# Fitting a helical minibinder to a bacterial response regulator

A surface that mixes exposed hydrophobic side chains with acidic ones poses an awkward problem: a binder has to cover the greasy parts without stranding charges away from water. The target here, a bacterial signal transduction response regulator, presents such a surface to a 70-residue minibinder.

Target sequence: MTAKKTTSAKKPGAKRATGEHAKGAGDEPLVLIADDFGDAREMYREYLVFSGFRAAEARDGKEAIERAHELAPSVILMDLAMPSMDGWEATRRLKADARTKKIPVIAITGHALSGDAERARAAGCDGVLSKPCLPERVVEEVRRVLARRRA

Starting binder: QEKEEQEEIFEEMFLEVRESMKETLRLLKELKKNKSGRRAVRRARRKLRILKLADRYFKKWYERFKRKQQ

Backbone model:
């Protein structure tokens, strides 16, 4: 829990991104941030909200899958280096499930020079960023990915 | 090695954060000089606070990363 719209200490159990996005209200797109490092999640959330998005968080890959089902986000930022359920496995499951496979996934990896970009795209990711990543680059990549989805 | 590549990536990101902070600070000074509206000033201040947050958290993360790699 800890949602902004929220709240938080705050707010809504669970409904960090309400059905407003799912209804096509023309409101800000919802970004689900999956990263086990709370400071990173806070930094990305703050800049995404500053940039006109809504944000929800997940602390590991399992929670990312659960929240993607619950919230139907417009895009998922997935840390591939999460230690419990790694983001690779979460990405595979999201892309294999008809309910979530169309949600764009932007991979954030600490191993960009080790072929992780190719591996991420083979797993179905729609974008790749290197960690640590400036929040401005995250927002730019989110916009890029959403623009392609609309085309 | 992969550790050295990651360290270079971190250093590059720290430099980019610091450069972004410098640019945002210059923008803030310019907006105040030109008596731009409160909204523009408030926005630039918020961006600067977020970048300062990023700088501190990336330093903290980097120091933990280095200790675990020793």
């Amino acid at each position: 829990m800890t949602a902004k719209k929220t709240t938080s200490a705050k707010k809504p159990g669970a409904k960090r991104a309400t059905g407003e996005h799912a209804k096509g209200a023309g409101d800000e797109p919802l970004v689900l941030i999956a990263d086990d490092f709370g400071d990173a999640r806070e930094m990305y959330r703050e800049y995404l909200v500053f940039s006109g998005f809504r944000a929800a968080e997940a602390r590991d890959g399992k929670e990312a899958i659960e929240r993607a089902h619950e919230l139907a986000p417009s895009v998922i930022l997935m840390d591939l280096a999460m230690p419990s359920m790694d983001g690779w496995e979460a990405t595979r499951r999201l892309k294999a499930d008809a309910r979530t496979k169309k949600i764009p996934v932007i991979a954030i990896t600490g191993h960009a020079l080790s072929g992780d970009a190719e591996r991420a795209r083979a797993a179905g990711c729609d974008g790749v960023l290197s960690k640590p990543c400036l929040p401005e680059r995250v927002v730019e990549e989110v916009r890029r990915v959403l623009a392609r989805r609309r085309a | 090695q992969e550790k050295e590549e990651q360290e270079e990536i971190f250093e590059e990101m720290f430099l980019e954060v610091r450069e972004s902070m410098k640019e945002t600070l210059r923008l803030l000074k310019e907006l105040k000089k030109n008596k731009s509206g409160r909204r523009a000033v408030r926005r630039a201040r918020r961006k600067l606070r977020i970048l300062k947050l990023a700088d501190r958290y990336f330093k903290k993360w980097y120091e933990r990363f280095k200790r675990k790699q020793q």

All structures and outcomes here are computed predictions, not measurements. Each variant is compared with the parent sequence, the best design so far.

## Variant 1

Binder glutamine 6 to serine accompanies isoleucine 50 to aspartate. Gln6 hydrogen-bonds to target His111, and Ile50 rests against target Glu46, Tyr47 and Phe50. Predicted affinity sinks far below that of the parent sequence. No reliable complex emerges, but a carboxylate seems ill suited to aromatic and acidic neighbors.

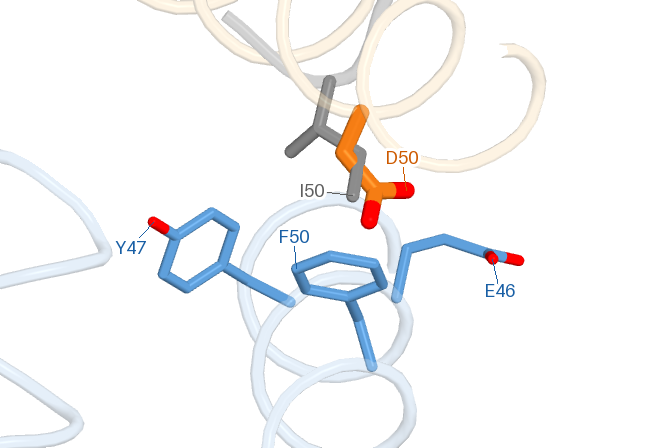
Isoleucine 50 (gray) to aspartate (orange), with target Glu46, Tyr47 and Phe50 in blue. The close-ups each come from a single predicted structure, whose polar contacts are dashed; the discussion ignores those that don't recur across predictions.

## Variant 2

The binder changes glutamate 2 to serine, arginine 43 to methionine and isoleucine 50 to tyrosine. Glu2 grazes target His111, while Arg43 and Ile50 share target Phe50. Against the parent sequence, modelled binding is weaker. Met43 retains Phe50, but Tyr50 shifts to target Tyr47 and Pro135, perhaps too bulky for isoleucine's place.

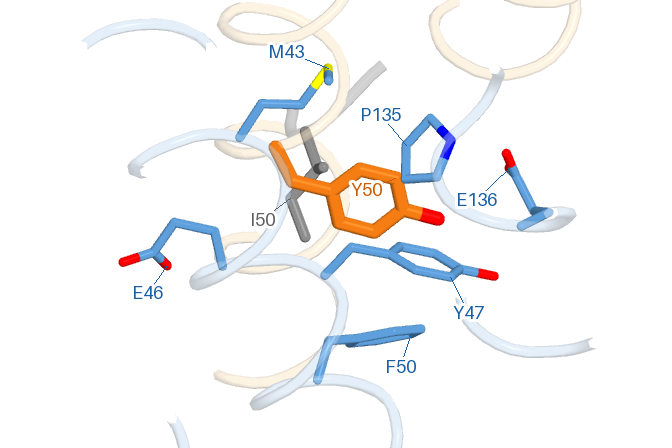
Isoleucine 50 to tyrosine, near target Tyr47, Phe50 and Pro135.

## Variant 3

Binder phenylalanine 10 to glutamate and tyrosine 57 to histidine replace rings lying on target Pro132 and Asp39, respectively. Together they are predicted to impair binding. The new pose is uncertain, though a charge would plausibly cover proline less well than phenylalanine does.

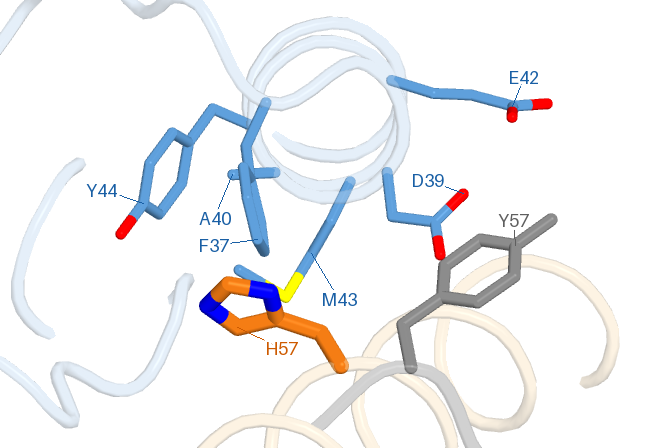
Tyrosine 57 to histidine, near target Phe37, Asp39 and Met43.

## Variant 4

Arginine 43 to phenylalanine, tyrosine 57 to arginine and phenylalanine 58 to histidine alter the binder's contacts with target Phe50, Asp39 and Pro132, respectively. Expected affinity falls below the parent's. Without a dependable pose, the cause stays open.

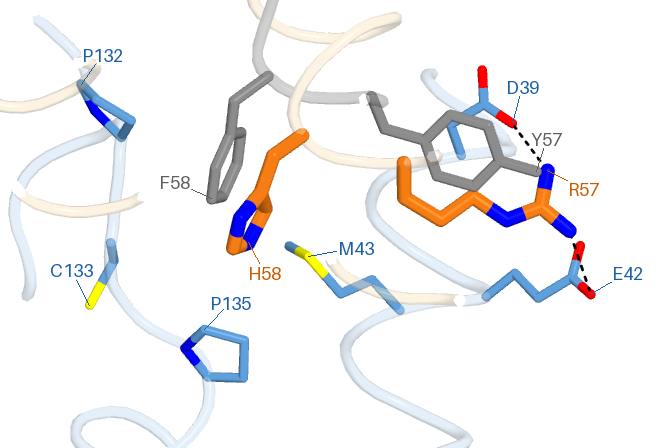
Tyrosine 57 to arginine and phenylalanine 58 to histidine, near target Asp39 and Pro132.

## Variant 5

This variant combines binder glutamine 6 to glycine, glutamate 16 to serine and phenylalanine 58 to proline. The originals touch target His111, Leu134 and Pro132, in that order. Beside the parent sequence, predicted binding is much weaker. The binder cannot be placed with confidence; glycine and proline may destabilize its helices.

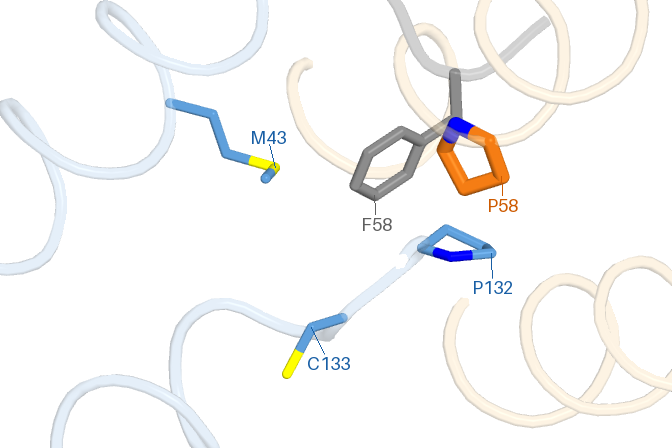
Phenylalanine 58 to proline, near target Met43, Pro132 and Cys133.

## Variant 6

Binder lysine 47 to arginine comes with alanine 54 to leucine. Lys47 leans on target Phe50, and Ala54 on target Met43. Introducing the pair reduces computed binding. No trustworthy pose results, but leucine could crowd a spot where a methyl group already reaches the target.

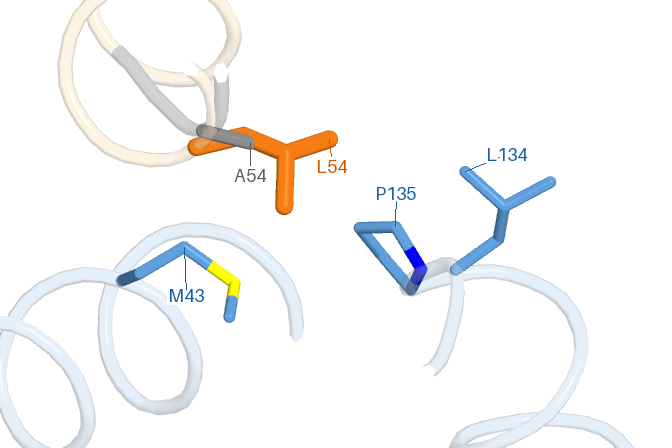
Alanine 54 to leucine, near target Met43, Leu134 and Pro135.

## Variant 7

The binder's first helix changes glutamate 5 to tyrosine and glutamine 6 to methionine. Glu5 brushes target Leu113, and Gln6 hydrogen-bonds to target His111. Predicted affinity rises above the parent's, and both substitutions carry forward.

Tyr5 now lies against Leu113 and Met6 against His111, while binder Ile9 reaches target Pro132. The added nonpolar contact probably outweighs the lost hydrogen bond.

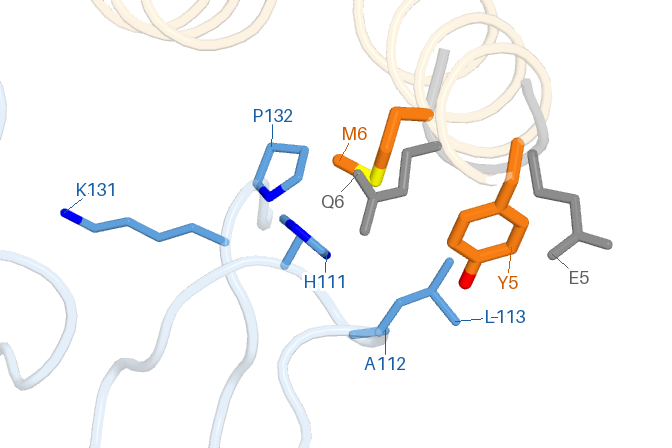
Glutamate 5 to tyrosine and glutamine 6 to methionine, near target His111 and Leu113, with the old binder overlaid on the new pose.

## Variant 8

Binder arginine 43 to methionine and isoleucine 50 to tyrosine return, with tryptophan 61 to glutamine. Arg43 hydrogen-bonds to the backbone of target Phe50, Ile50 also touches Phe50, and Trp61 covers target Lys131 and Pro132. Versus the parent sequence, modelled binding is far weaker.

Tyr50 gains a hydrogen bond to target Glu136, but Met43 and Gln61 hardly reach the target. The lost packing and backbone bond may cost more than tyrosine returns.

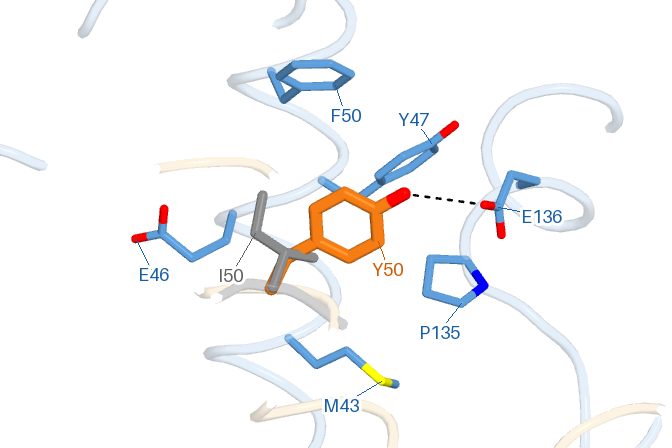
Isoleucine 50 to tyrosine, near target Tyr47, Pro135 and Glu136.

## Variant 9

The binder changes isoleucine 50 to valine, tyrosine 57 to alanine and phenylalanine 58 to valine. Ile50 meets target Glu46, Tyr47 and Phe50. Tyr57 spans target Phe37, Asp39, Ala40 and Met43 and hydrogen-bonds to Lys131, while Phe58 covers target Pro132 through Leu134. These substitutions greatly improve predicted binding and enter the parent sequence.

Each new residue touches less: Val50 keeps Glu46 and Tyr47, Ala57 keeps Asp39 and Met43, and Val58 only skims Leu134. However, binder Trp61 gains target Phe37, and binder Val17 gains target Leu134. Removing bulk may let the helices settle better, although no single substitution can take the credit.

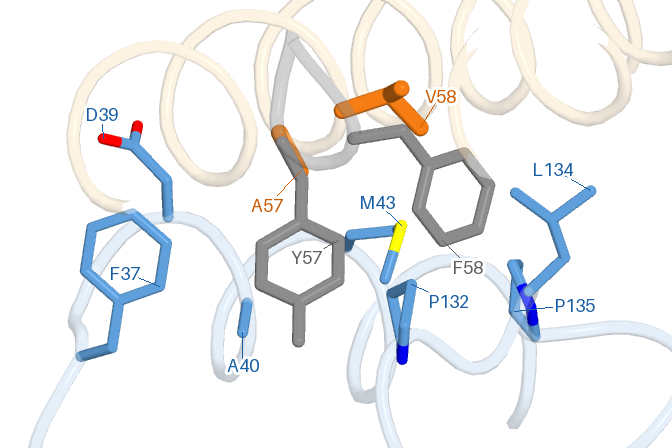
Tyrosine 57 to alanine and phenylalanine 58 to valine, near target Met43, Pro132 and Leu134.

## Variant 10

Binder tyrosine 5 to histidine joins leucine 53 to alanine and arginine 64 to alanine. Tyr5 now just grazes target Ala112, Leu53 lies along target Glu42 and Glu46, and Arg64 touches target Phe37. Computed affinity drops far below the parent's.

Ala53 contacts target Glu42 and Met43, but His5 and Ala64 find no lasting partner. New salt bridges to target Glu46 apparently cannot offset the reduced packing.

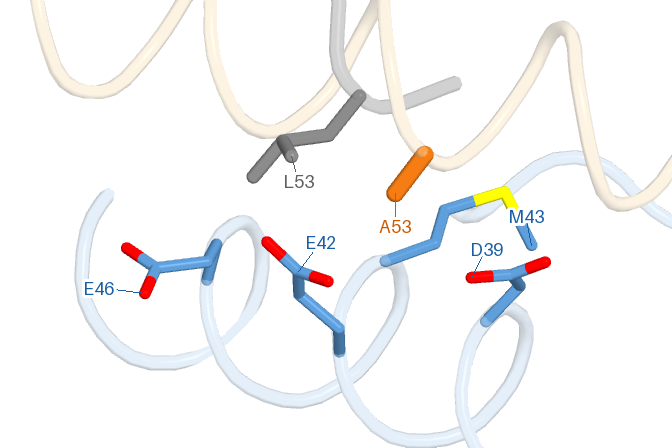
Leucine 53 to alanine, near target Glu42, Met43 and Glu46.

## Variant 11

The binder changes lysine 47 to glutamine and arginine 56 to lysine. Lys47 touches target Phe50, and Arg56 forms salt bridges with target Asp39 and Glu42. Relative to the parent sequence, expected binding is weaker. Gln47 retains Phe50, but Lys56 pairs only with Asp39, suggesting that arginine's broader charged group spans these acids better.

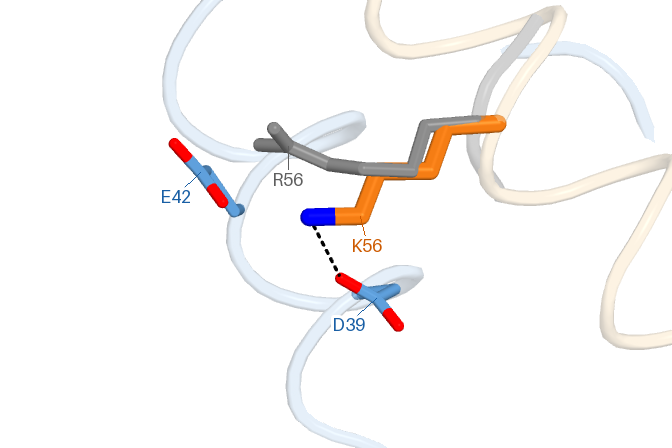
Arginine 56 to lysine, near target Asp39 and Glu42.

## Variant 12

Binder leucine 25 to lysine, valine 58 to leucine and lysine 60 to methionine come together. Leu25 has no regular partner, Val58 skims target Leu134, and Lys60 touches target Phe37 while pairing with Asp39. The set has essentially no effect on predicted binding, so the parent sequence stays.

Leu58 reaches target Pro132, and Met60 keeps Phe37 without the salt bridge. Gains and losses across the interface seem to cancel.

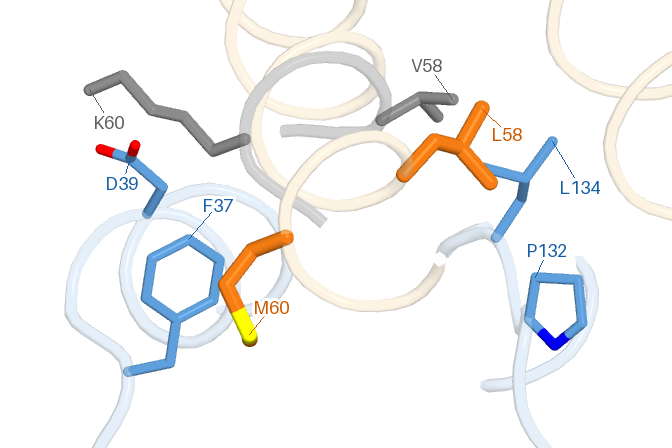
Lysine 60 to methionine and valine 58 to leucine, near target Phe37, Asp39 and Pro132.

## Variant 13

Binder glutamate 16 to glutamine accompanies arginine 64 to tyrosine. Glu16 rests on target Leu134 near the similarly charged Glu136, and Arg64 contacts target Phe37. Modelled affinity falls far short of the parent's.

Gln16 keeps Leu134 and removes the charge repulsion, while Tyr64 loses Phe37. That loss may matter, but the contacts hardly explain so large a drop.

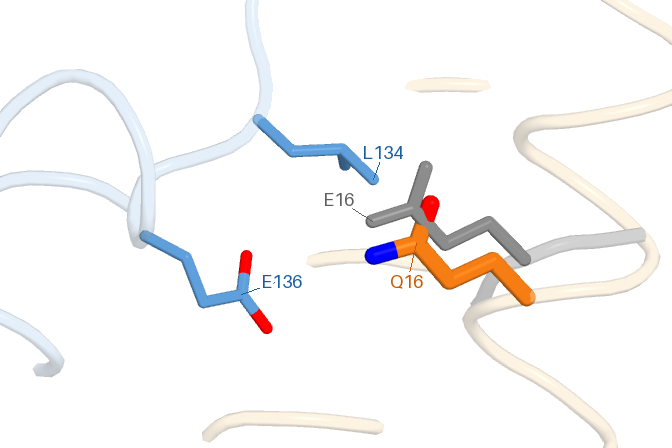
Glutamate 16 to glutamine, near target Leu134 and Glu136.

## Variant 14

The binder changes phenylalanine 10 to leucine and leucine 53 to phenylalanine. Phe10 covers target Pro132, and Leu53 meets target Glu42 and Glu46. Compared with the parent sequence, predicted binding is weaker. Those contacts persist and Phe53 adds target Met43, so the reason is unclear.

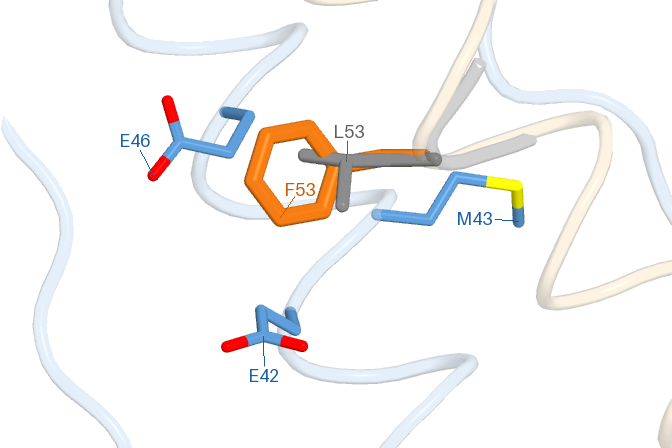
Leucine 53 to phenylalanine, near target Glu42, Met43 and Glu46.

## Variant 15

Arginine 46 to histidine and lysine 47 to phenylalanine replace binder residues that both lean on target Phe50. The pair improves computed binding and carries forward.

His46 hydrogen-bonds to the side chain and backbone of target Glu46 and nestles against target Val49 and Phe50. Binder Phe47 meets target Tyr47 and Phe50. Rings may complement this aromatic patch better than flexible, charged chains do.

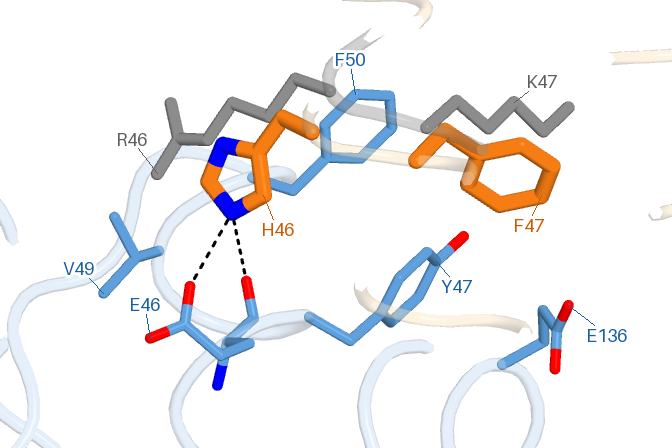
Arginine 46 to histidine and lysine 47 to phenylalanine, near target Glu46, Tyr47 and Phe50.

## Variant 16

Binder phenylalanine 47 to lysine comes with valine 50 to alanine. Phe47 covers target Tyr47 and Phe50, and Val50 touches target Glu46 and Tyr47. Predicted affinity sinks below the parent's. Lys47 loses target Tyr47, and Ala50 keeps its partners with a smaller side chain, probably leaving the patch less well covered.

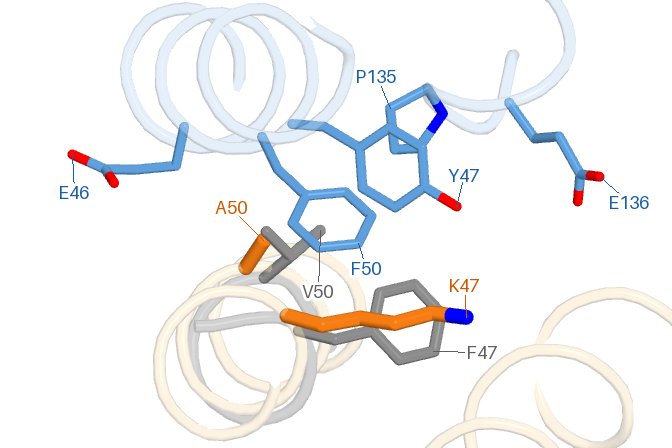
Valine 50 to alanine and phenylalanine 47 to lysine, near target Glu46, Tyr47 and Phe50.

## What this target wants

Variant 15 is the best design overall, with far stronger predicted binding than the start. It carries the new residues Tyr5, Met6, His46, Phe47, Val50, Ala57 and Val58.

Final binder: QEKEYMEEIFEEMFLEVRESMKETLRLLKELKKNKSGRRAVRRARHFLRVLKLADRAVKKWYERFKRKQQ

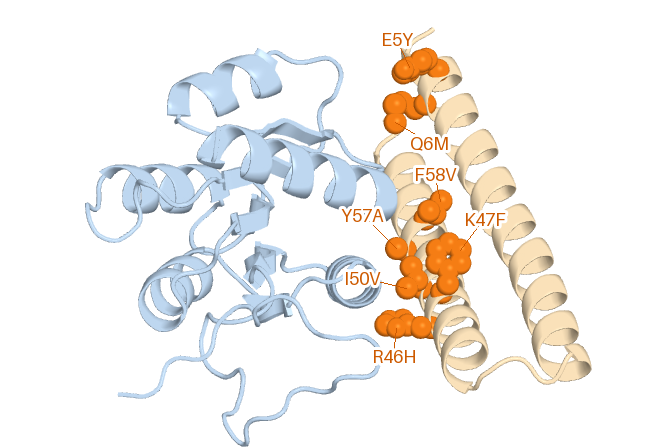
The final complex, with the target pale blue, the binder pale orange and side chains changed from the start as orange spheres.

The predictions favor a largely nonpolar interface, carried mostly by the binder's second helix. Arg43, His46 and Phe47 surround target Phe50, combining hydrogen bonds with ring packing. Leu53 and the small Ala54 and Ala57 cover target Met43, while the large Trp61 stretches from target Phe37 to Pro132. From the first helix, hydrophobic Ile9, Phe10, Met13 and Val17 cover target Pro132 and Leu134.

Binder Arg49, Arg56 and Lys60 answer the target's acids, though the charge at position 60 appears dispensable. Size seems to matter too: the favored combination has valine at binder position 50, alanine at 57 and an aliphatic residue at 58.

The predictions disfavor variants with aspartate or tyrosine at binder position 50, added bulk at 53 or 54, helix-breaking residues, or replacements for Phe10, Arg56, Trp61 or Arg64. Because every substitution comes with others, these preferences are inferences from combinations.